Researcher: This site on the ribonuclease VapC, from Gammaproteobacteria, mixes greasy side chains with polar and charged ones. How does a small helical binder cover the former without stranding the latter away from water?

The target sequence is: MIAVDTNVLVRLVVDDPDAPKQMDLAKALLQKAKQVFIPQIVQVELVWVLESAYGFDKASVITLLKQLQHSPCYVLQQPAQFTSALTHFENNPADFSDYLILATCVEHNQALHTFDKKFARLALVNLLKE

The starting 67-residue minibinder is: NLLRMMKSFMDLILENGRDRLDPETYEALKALAEEFDRETSPAEQQRIYAEFLAVLMEEQERKRAAQ

Structure prediction before any mutation:
């Protein structure tokens, strides 16, 4: 099992005609590696790259995150937290990273506070009001 | 485009899945991918893709339960 950073993972999951050599290298790595470990911070960075650099809408981000979740090629760090965050993201308006923060806080029995009204729609999340 | 993402994912699984999946699972996924390629209706392609994912999820659950 090997690990990848965000740039290598992007070459595995996004077709980019401007980076054909890097795509070939990433695919060759996948074929050798049996499994590819995806750190939790890379899960967050991937979503940001998909939205900011590739213009993915929410439906497309959810589709790709489910592909990571169900692929035999990938091992997600903290897969239960990833699943919880994805479920919340599917049903609520805040960012995927917000729901991953929540999943971590819940695991550590820590109450989460935010200024984000969209995120605080979840009953477990406490809004700091002016 | 969602359909391109679905096709790209199915290709990745078939290119890399033979040694990672039970043979019966792999052949079922391959048949679904071939059906996806023959289909021209986007709605039917989405249904075939949902079945492709369900087959993957079933093997994940079997392997997790078996440890």
């Amino acid at each position: 099992m090997i690990a990848v950073d965000t740039n290598v993972l992007v070459r595995l999951v996004v077709d980019d005609p401007d980076a054909p050599k890097q795509m070939d290298l990433a695919k060759a790595l996948l074929q050798k590696a049996k499994q590819v470990f995806i750190p939790q911070i890379v899960q967050v960075e991937l979503v940001w790259v998909l939205e900011s650099a590739y213009g993915f809408d929410k439906a497309s981000v959810i589709t790709l995150l489910k592909q990571l979740q169900h692929s035999p090629c990938y091992v997600l760090q903290q897969p239960a937290q990833f699943t919880s965050a994805l479920t919340h993201f599917e049903n609520n308006p805040a960012d995927f990273s917000d729901y991953l923060i929540l999943a971590t806080c819940v695991e550590h029995n820590q109450a989460l506070h935010t200024f984000d009204k969209k995120f605080a729609r979840l009953a477990l999340v406490n809004l700091l009001k002016e | 485009n969602l359909l391109r993402m679905m096709k790209s994912f199915m290709d990745l699984i078939l290119e890399n899945g033979r040694d990672r999946l039970d043979p019966e699972t792999y052949e079922a996924l391959k048949a679904l991918a071939e059906e996806f390629d023959r289909e021209t209706s986007p709605a039917e392609q989405q249904r075939i893709y949902a079945e492709f994912l369900a087959v993957l999820m079933e093997e994940q659950e079997r392997k997790r339960a078996a440890q």

Modeller: Initially it meets the target mainly through its first and third helices. All structures and binding changes here are computed, not measured in a lab.

Researcher: Tell me if M5F in the binder compromises binding.

Modeller: Yes, predicted binding is badly compromised. M5, in the first helix, lies against the target's F56, S60, T63 and L64, with a backbone hydrogen bond to Q67. With phenylalanine, no reliable complex emerges. A rigid ring probably cannot fit where flexible methionine does.

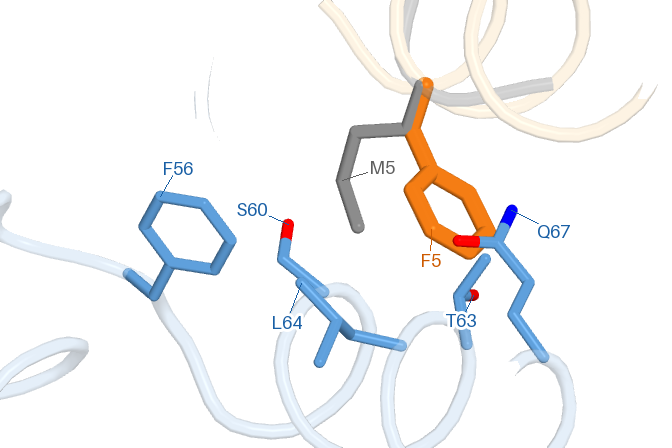
M5F overlaid on the earlier pose near target F56, L64 and Q67, with the old side chain gray, the new one orange and target residues blue. In every panel, a dashed line is a polar contact in that particular model; the discussion ignores those that don't recur across predictions.

Researcher: Sort M5L with Y49H into one of three bins: stronger binder, weaker binder, or no change.

Modeller: Stronger binder, as predicted. L5 keeps the contacts with target F56, T63, L64 and Q67, though not S60. In the third helix, H49 preserves tyrosine's hydrogen bond to target Q67 and also rests against it, while binder L53 gains contact with target K66 and Q67. The fit may be closer, but neither replacement can take sole credit. Both carry forward.

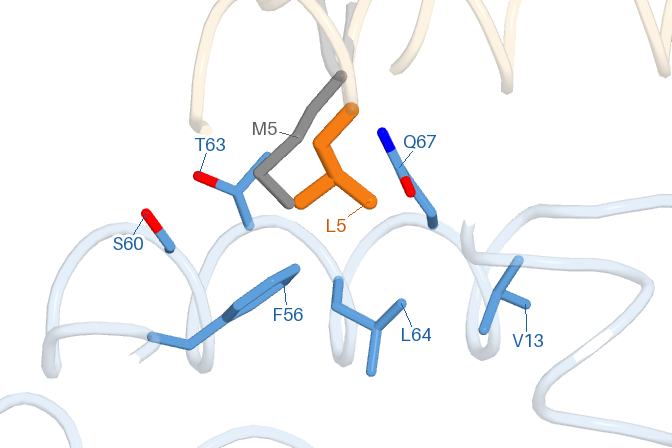
M5L beside target F56, T63, L64 and Q67.

Researcher: Any binding penalty from L5W?

Modeller: Yes, a large predicted penalty. Leucine nestles against target F56, T63 and L64, whereas the tryptophan candidate cannot be placed with confidence. Together with phenylalanine, this suggests a hydrophobic spot with too little room for aromatic rings.

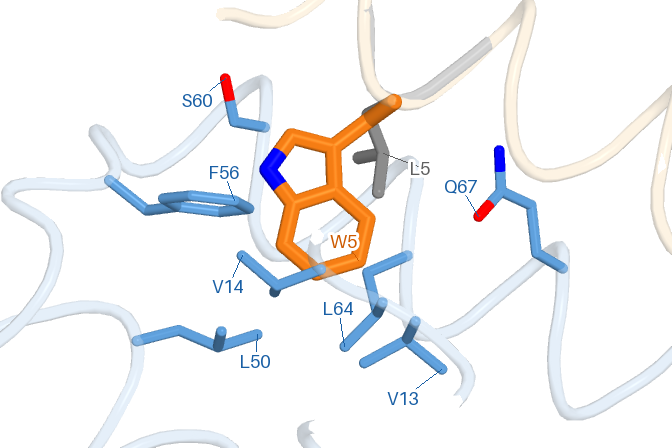
L5W overlaid on the earlier pose near target V13, F56 and L64.

Researcher: Could L12I with L21F weaken the interaction with the target?

Modeller: Yes, it likely weakens it greatly. Binder L12, in the first helix, leans on target L30, but isoleucine only grazes that area. F21, in the following loop, meets target P72 as leucine does. Binder I13, R20 and L53 each lose contact as well. Isoleucine's branching near the backbone may limit its reach, though the larger loop residue could also disturb the fit. We keep both leucines.

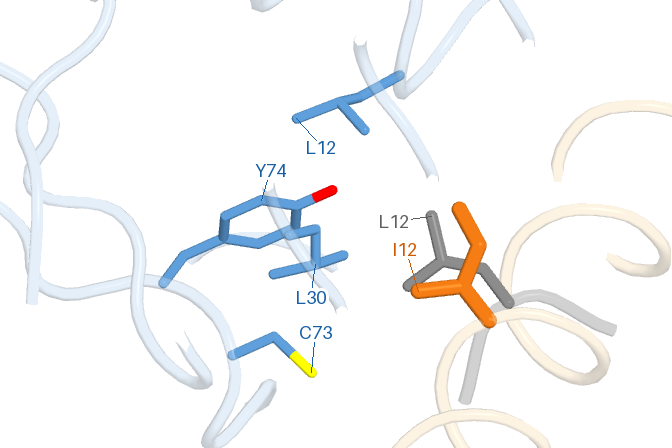
L12I near the target's L12, L30, C73 and Y74.

Researcher: What does L12F do to the binder's affinity for the target?

Modeller: It raises the predicted affinity. Leucine reaches only target L30, while phenylalanine spans L30, C73 and Y74. Binder L5 also regains contact with target S60. This hydrophobic patch seems broad enough to reward a ring, and F12 joins the best design so far.

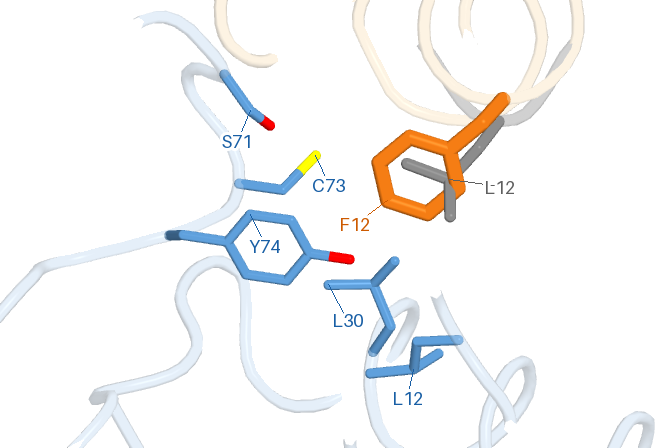
L12F beside target L30, C73 and Y74.

Researcher: Tell me if M6Y with F12R compromises binding.

Modeller: Yes, severely, according to the prediction. M6, in the first helix, only skims target T63 and Q67, while F12 covers the patch around target L30. After the replacements, the binder has no dependable placement. A charge on that greasy patch is a plausible cause, but tyrosine's bulk may contribute.

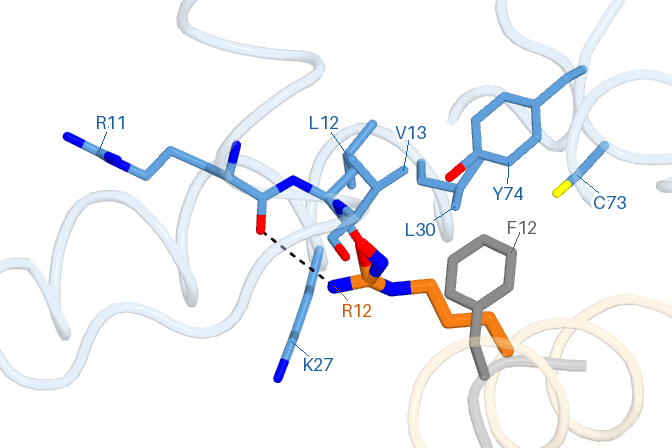
F12R near target L30, C73 and Y74.

Researcher: Where does E15K with L21V fall: stronger, weaker or unchanged?

Modeller: Weaker, in the model. Position 15, in the first helix, hardly reaches target Q31 with either charge. V21 retains leucine's contact with target P72, and binder L56 gains contact with that proline too. These contacts don't explain the decline, and neither replacement is kept.

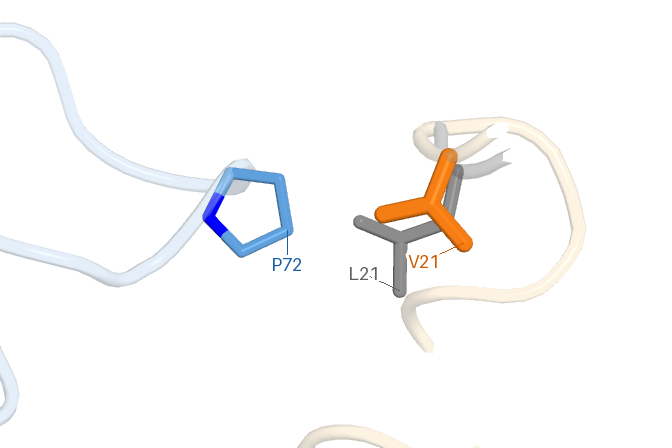
L21V beside target P72.

Researcher: Any binding penalty from L5E?

Modeller: Yes, a heavy one is predicted. Leucine's contacts around target F56 and L64 give way to no trustworthy arrangement at all. Glutamate would probably have to shed water there without a positive partner to compensate, so avoiding bulk is not enough at this position.

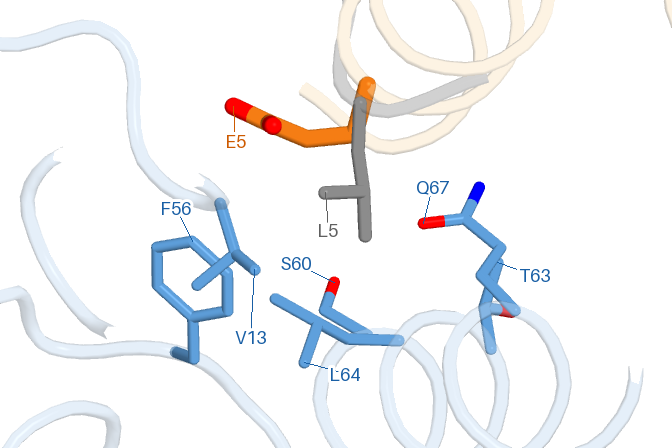
L5E near target F56, T63, L64 and Q67.

Researcher: Could L53Y weaken the interaction?

Modeller: Yes, it likely weakens it a great deal. L53, in the third helix, sits against target K66, Q67 and H70, and tyrosine leaves the binding position uncertain. Those polar residues still offer carbon surfaces for leucine to cover, and a longer, stiffer side chain may push the helices apart.

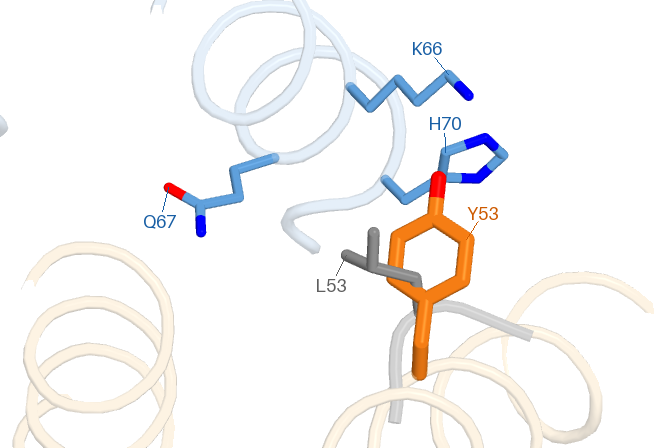
L53Y near target K66, Q67 and H70.

Researcher: What does F9L with M57N do to affinity?

Modeller: It lowers the computed affinity sharply. F9, in the first helix, lies across target Q67 and S71. Leucine trades S71 for T63 and makes a backbone hydrogen bond to Q67. Meanwhile binder L5 loses its own bond to Q67 and its contact with target L64, and binder I13 leaves target P72. N57, in the third helix, still touches target H70 as methionine does. The first helix seems to shift, though I can't assign that to one replacement.

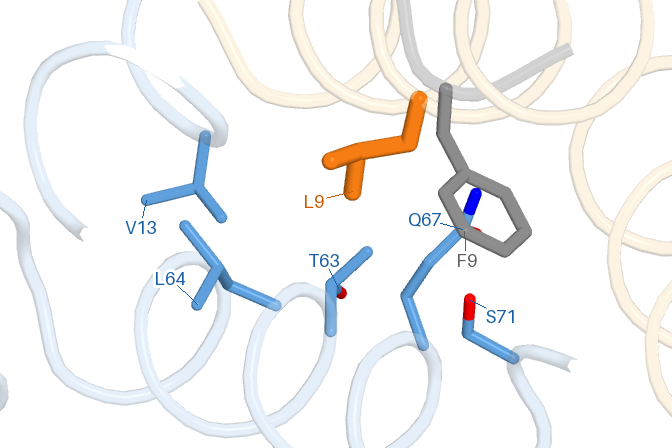
F9L near target T63, Q67 and S71.

Researcher: Tell me if L2M with L56Q compromises binding.

Modeller: Yes, the predicted loss is large. L2, at the start of the first helix, touches target T63, and L56, in the third, rests on target H70. The candidate yields no convincing complex. Losing a nonpolar partner for the histidine ring could be responsible, but methionine's effect cannot be separated out.

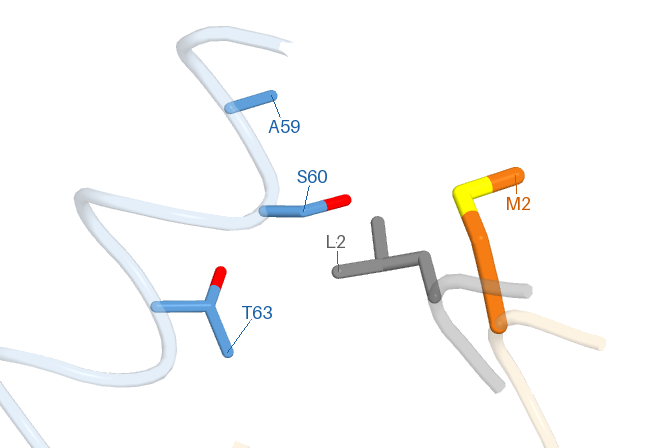
L2M overlaid on the earlier pose near target A59, S60 and T63.

Researcher: Sort F12N with Q60N: stronger, weaker or no change?

Modeller: A weaker binder is expected. N12 scarcely reaches the target's L12 and L30, giving up the ring's coverage of C73 and Y74. In the third helix, Q60 touches target H70 and hydrogen-bonds to it and to the backbone of Q69. The shorter N60 bonds only to the H70 backbone. Both replacements plausibly cost reach, so F12 and Q60 stay.

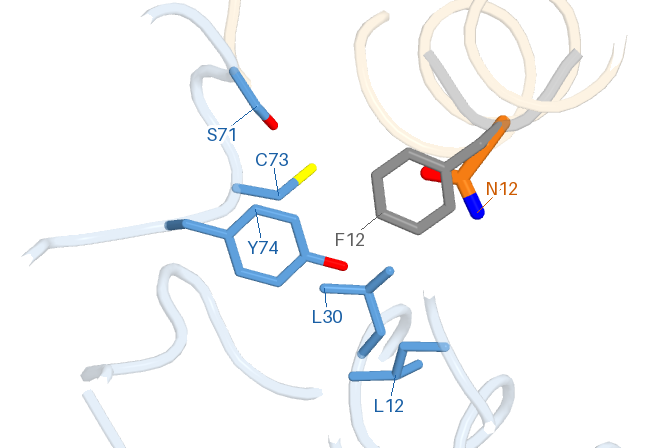
F12N near the target's L12, L30, C73 and Y74.

Researcher: Any binding penalty from L2I with R20L?

Modeller: None; the prediction is a bonus. Binder position 2 moves from target T63 to A59. At the end of the first helix, R20 hydrogen-bonds to the backbone of target L30 and K34 and touches P72 and C73. Leucine gives up those bonds but lies against K34, Q35, P72 and C73. Binder D19 gains a salt bridge to target K34, while binder I13 loses target P72. Nonpolar coverage and the new charge pair may outweigh the losses, though I2 could contribute. Both replacements enter the best design so far.

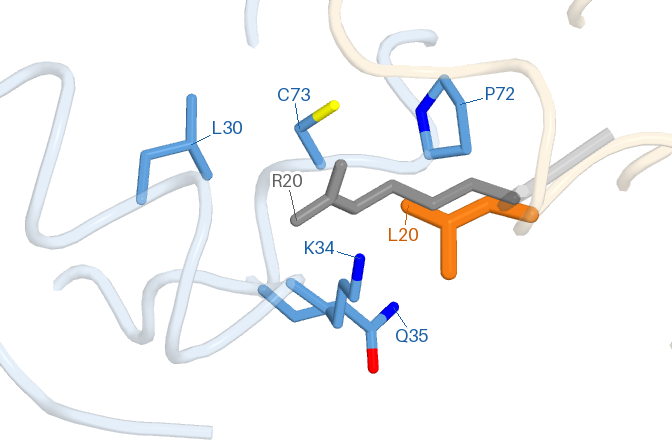
R20L beside target K34, Q35, P72 and C73.

Researcher: Could L5A with N16D weaken the interaction?

Modeller: Yes, it likely does. Alanine only brushes target L64 and Q67, leaving leucine's spot largely empty. In the same helix, position 16 leaves target L30 to touch and hydrogen-bond with Q31. Binder I2 switches from target A59 to L64, and binder M6 and L20 lose contact with target T63 and K34, respectively. The new bond apparently cannot repay the lost packing, and the candidate is set aside.

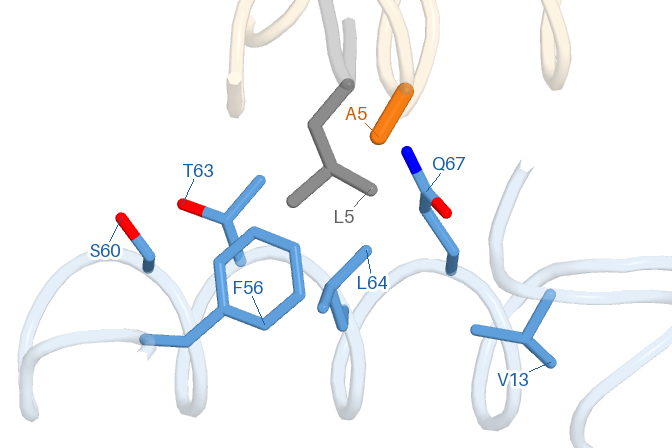
L5A near target F56, L64 and Q67.

Researcher: What does F12N with I13R do to affinity?

Modeller: It lowers the predicted affinity greatly. In the first helix, F12 covers target L30, C73 and Y74, and I13 touches target S71. With both made polar, the model finds no credible fit. The earlier N12 candidate suffers less, so arginine may add harm, though that candidate differs elsewhere too.

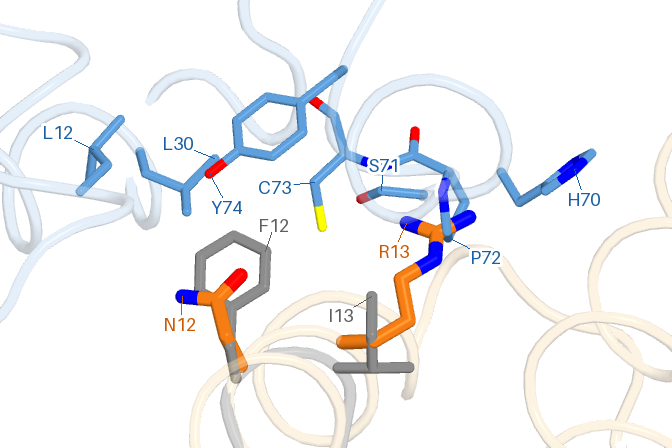
F12N and I13R overlaid on the earlier pose near target L30, S71, P72 and Y74.

Researcher: Tell me if L20D compromises binding.

Modeller: Yes, modelled binding falls steeply. Leucine covers target K34, Q35, P72 and C73, while aspartate makes only glancing contact with K34 and P72. Binder L5 also loses target S60. A nearby lysine might seem to invite an acid, but aspartate probably lacks the carbon surface that both leucine and arginine supply.

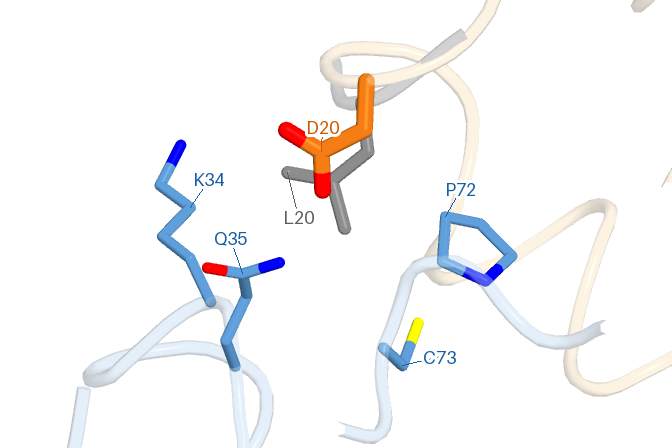
L20D near target K34, Q35, P72 and C73.

Researcher: Which bin for L56T: stronger, weaker or no change?

Modeller: Much weaker, by prediction. Threonine exchanges leucine's packing against target H70 for a hydrogen bond to its backbone. Binder Q60 also turns to that backbone, losing its earlier bonds to target Q69 and H70. The new bonds seem a poor substitute for covering the histidine and holding Q60 in place.

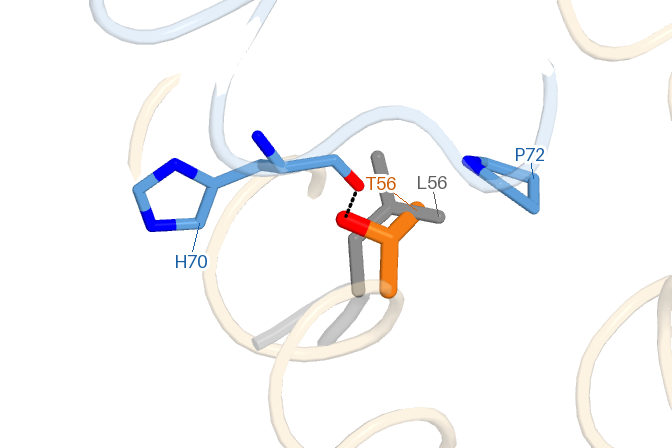
L56T beside target H70 and P72.

Researcher: Which design comes out best overall?

Modeller: The one carrying L2I, M5L, L12F, R20L and Y49H. It is predicted to bind far better than the start, with a confidently modelled interface.

Its sequence is: NILRLMKSFMDFILENGRDLLDPETYEALKALAEEFDRETSPAEQQRIHAEFLAVLMEEQERKRAAQ

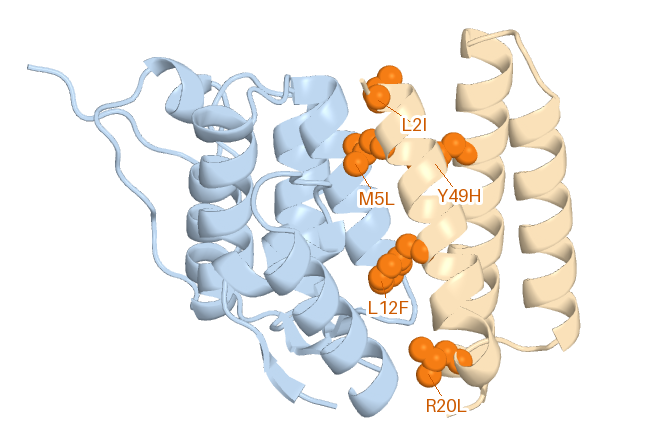
The whole final complex, with the target pale blue, the binder pale orange and side chains that differ from the start as orange spheres.

Researcher: So what does this target want from a binder?

Modeller: The predictions favor nonpolar side chains sized for each spot. On the binder's first helix, that means leucine at 5 against target F56 and L64, phenylalanine at 12 across target L30, C73 and Y74, and leucine at 20 beside target P72. On its third helix, they favor leucines at 53 and 56 against target H70.

The modelled interface is completed by polar pairings: binder H49 with target Q67, binder Q60 with target Q69 and H70, and binder R4 and D19 in salt bridges to target D15 and K34. Binder F9, I13 and Q60 look worth keeping, though they are only replaced alongside other residues.

The predictions disfavor aromatic rings at binder position 5, tyrosine at 53, acids at 5 or 20, and threonine at 56. Paired replacements also argue, less directly, against shrinking 5 or making 12 polar. Here a new hydrogen bond seldom seems worth the loss of a well-fitted hydrophobic contact.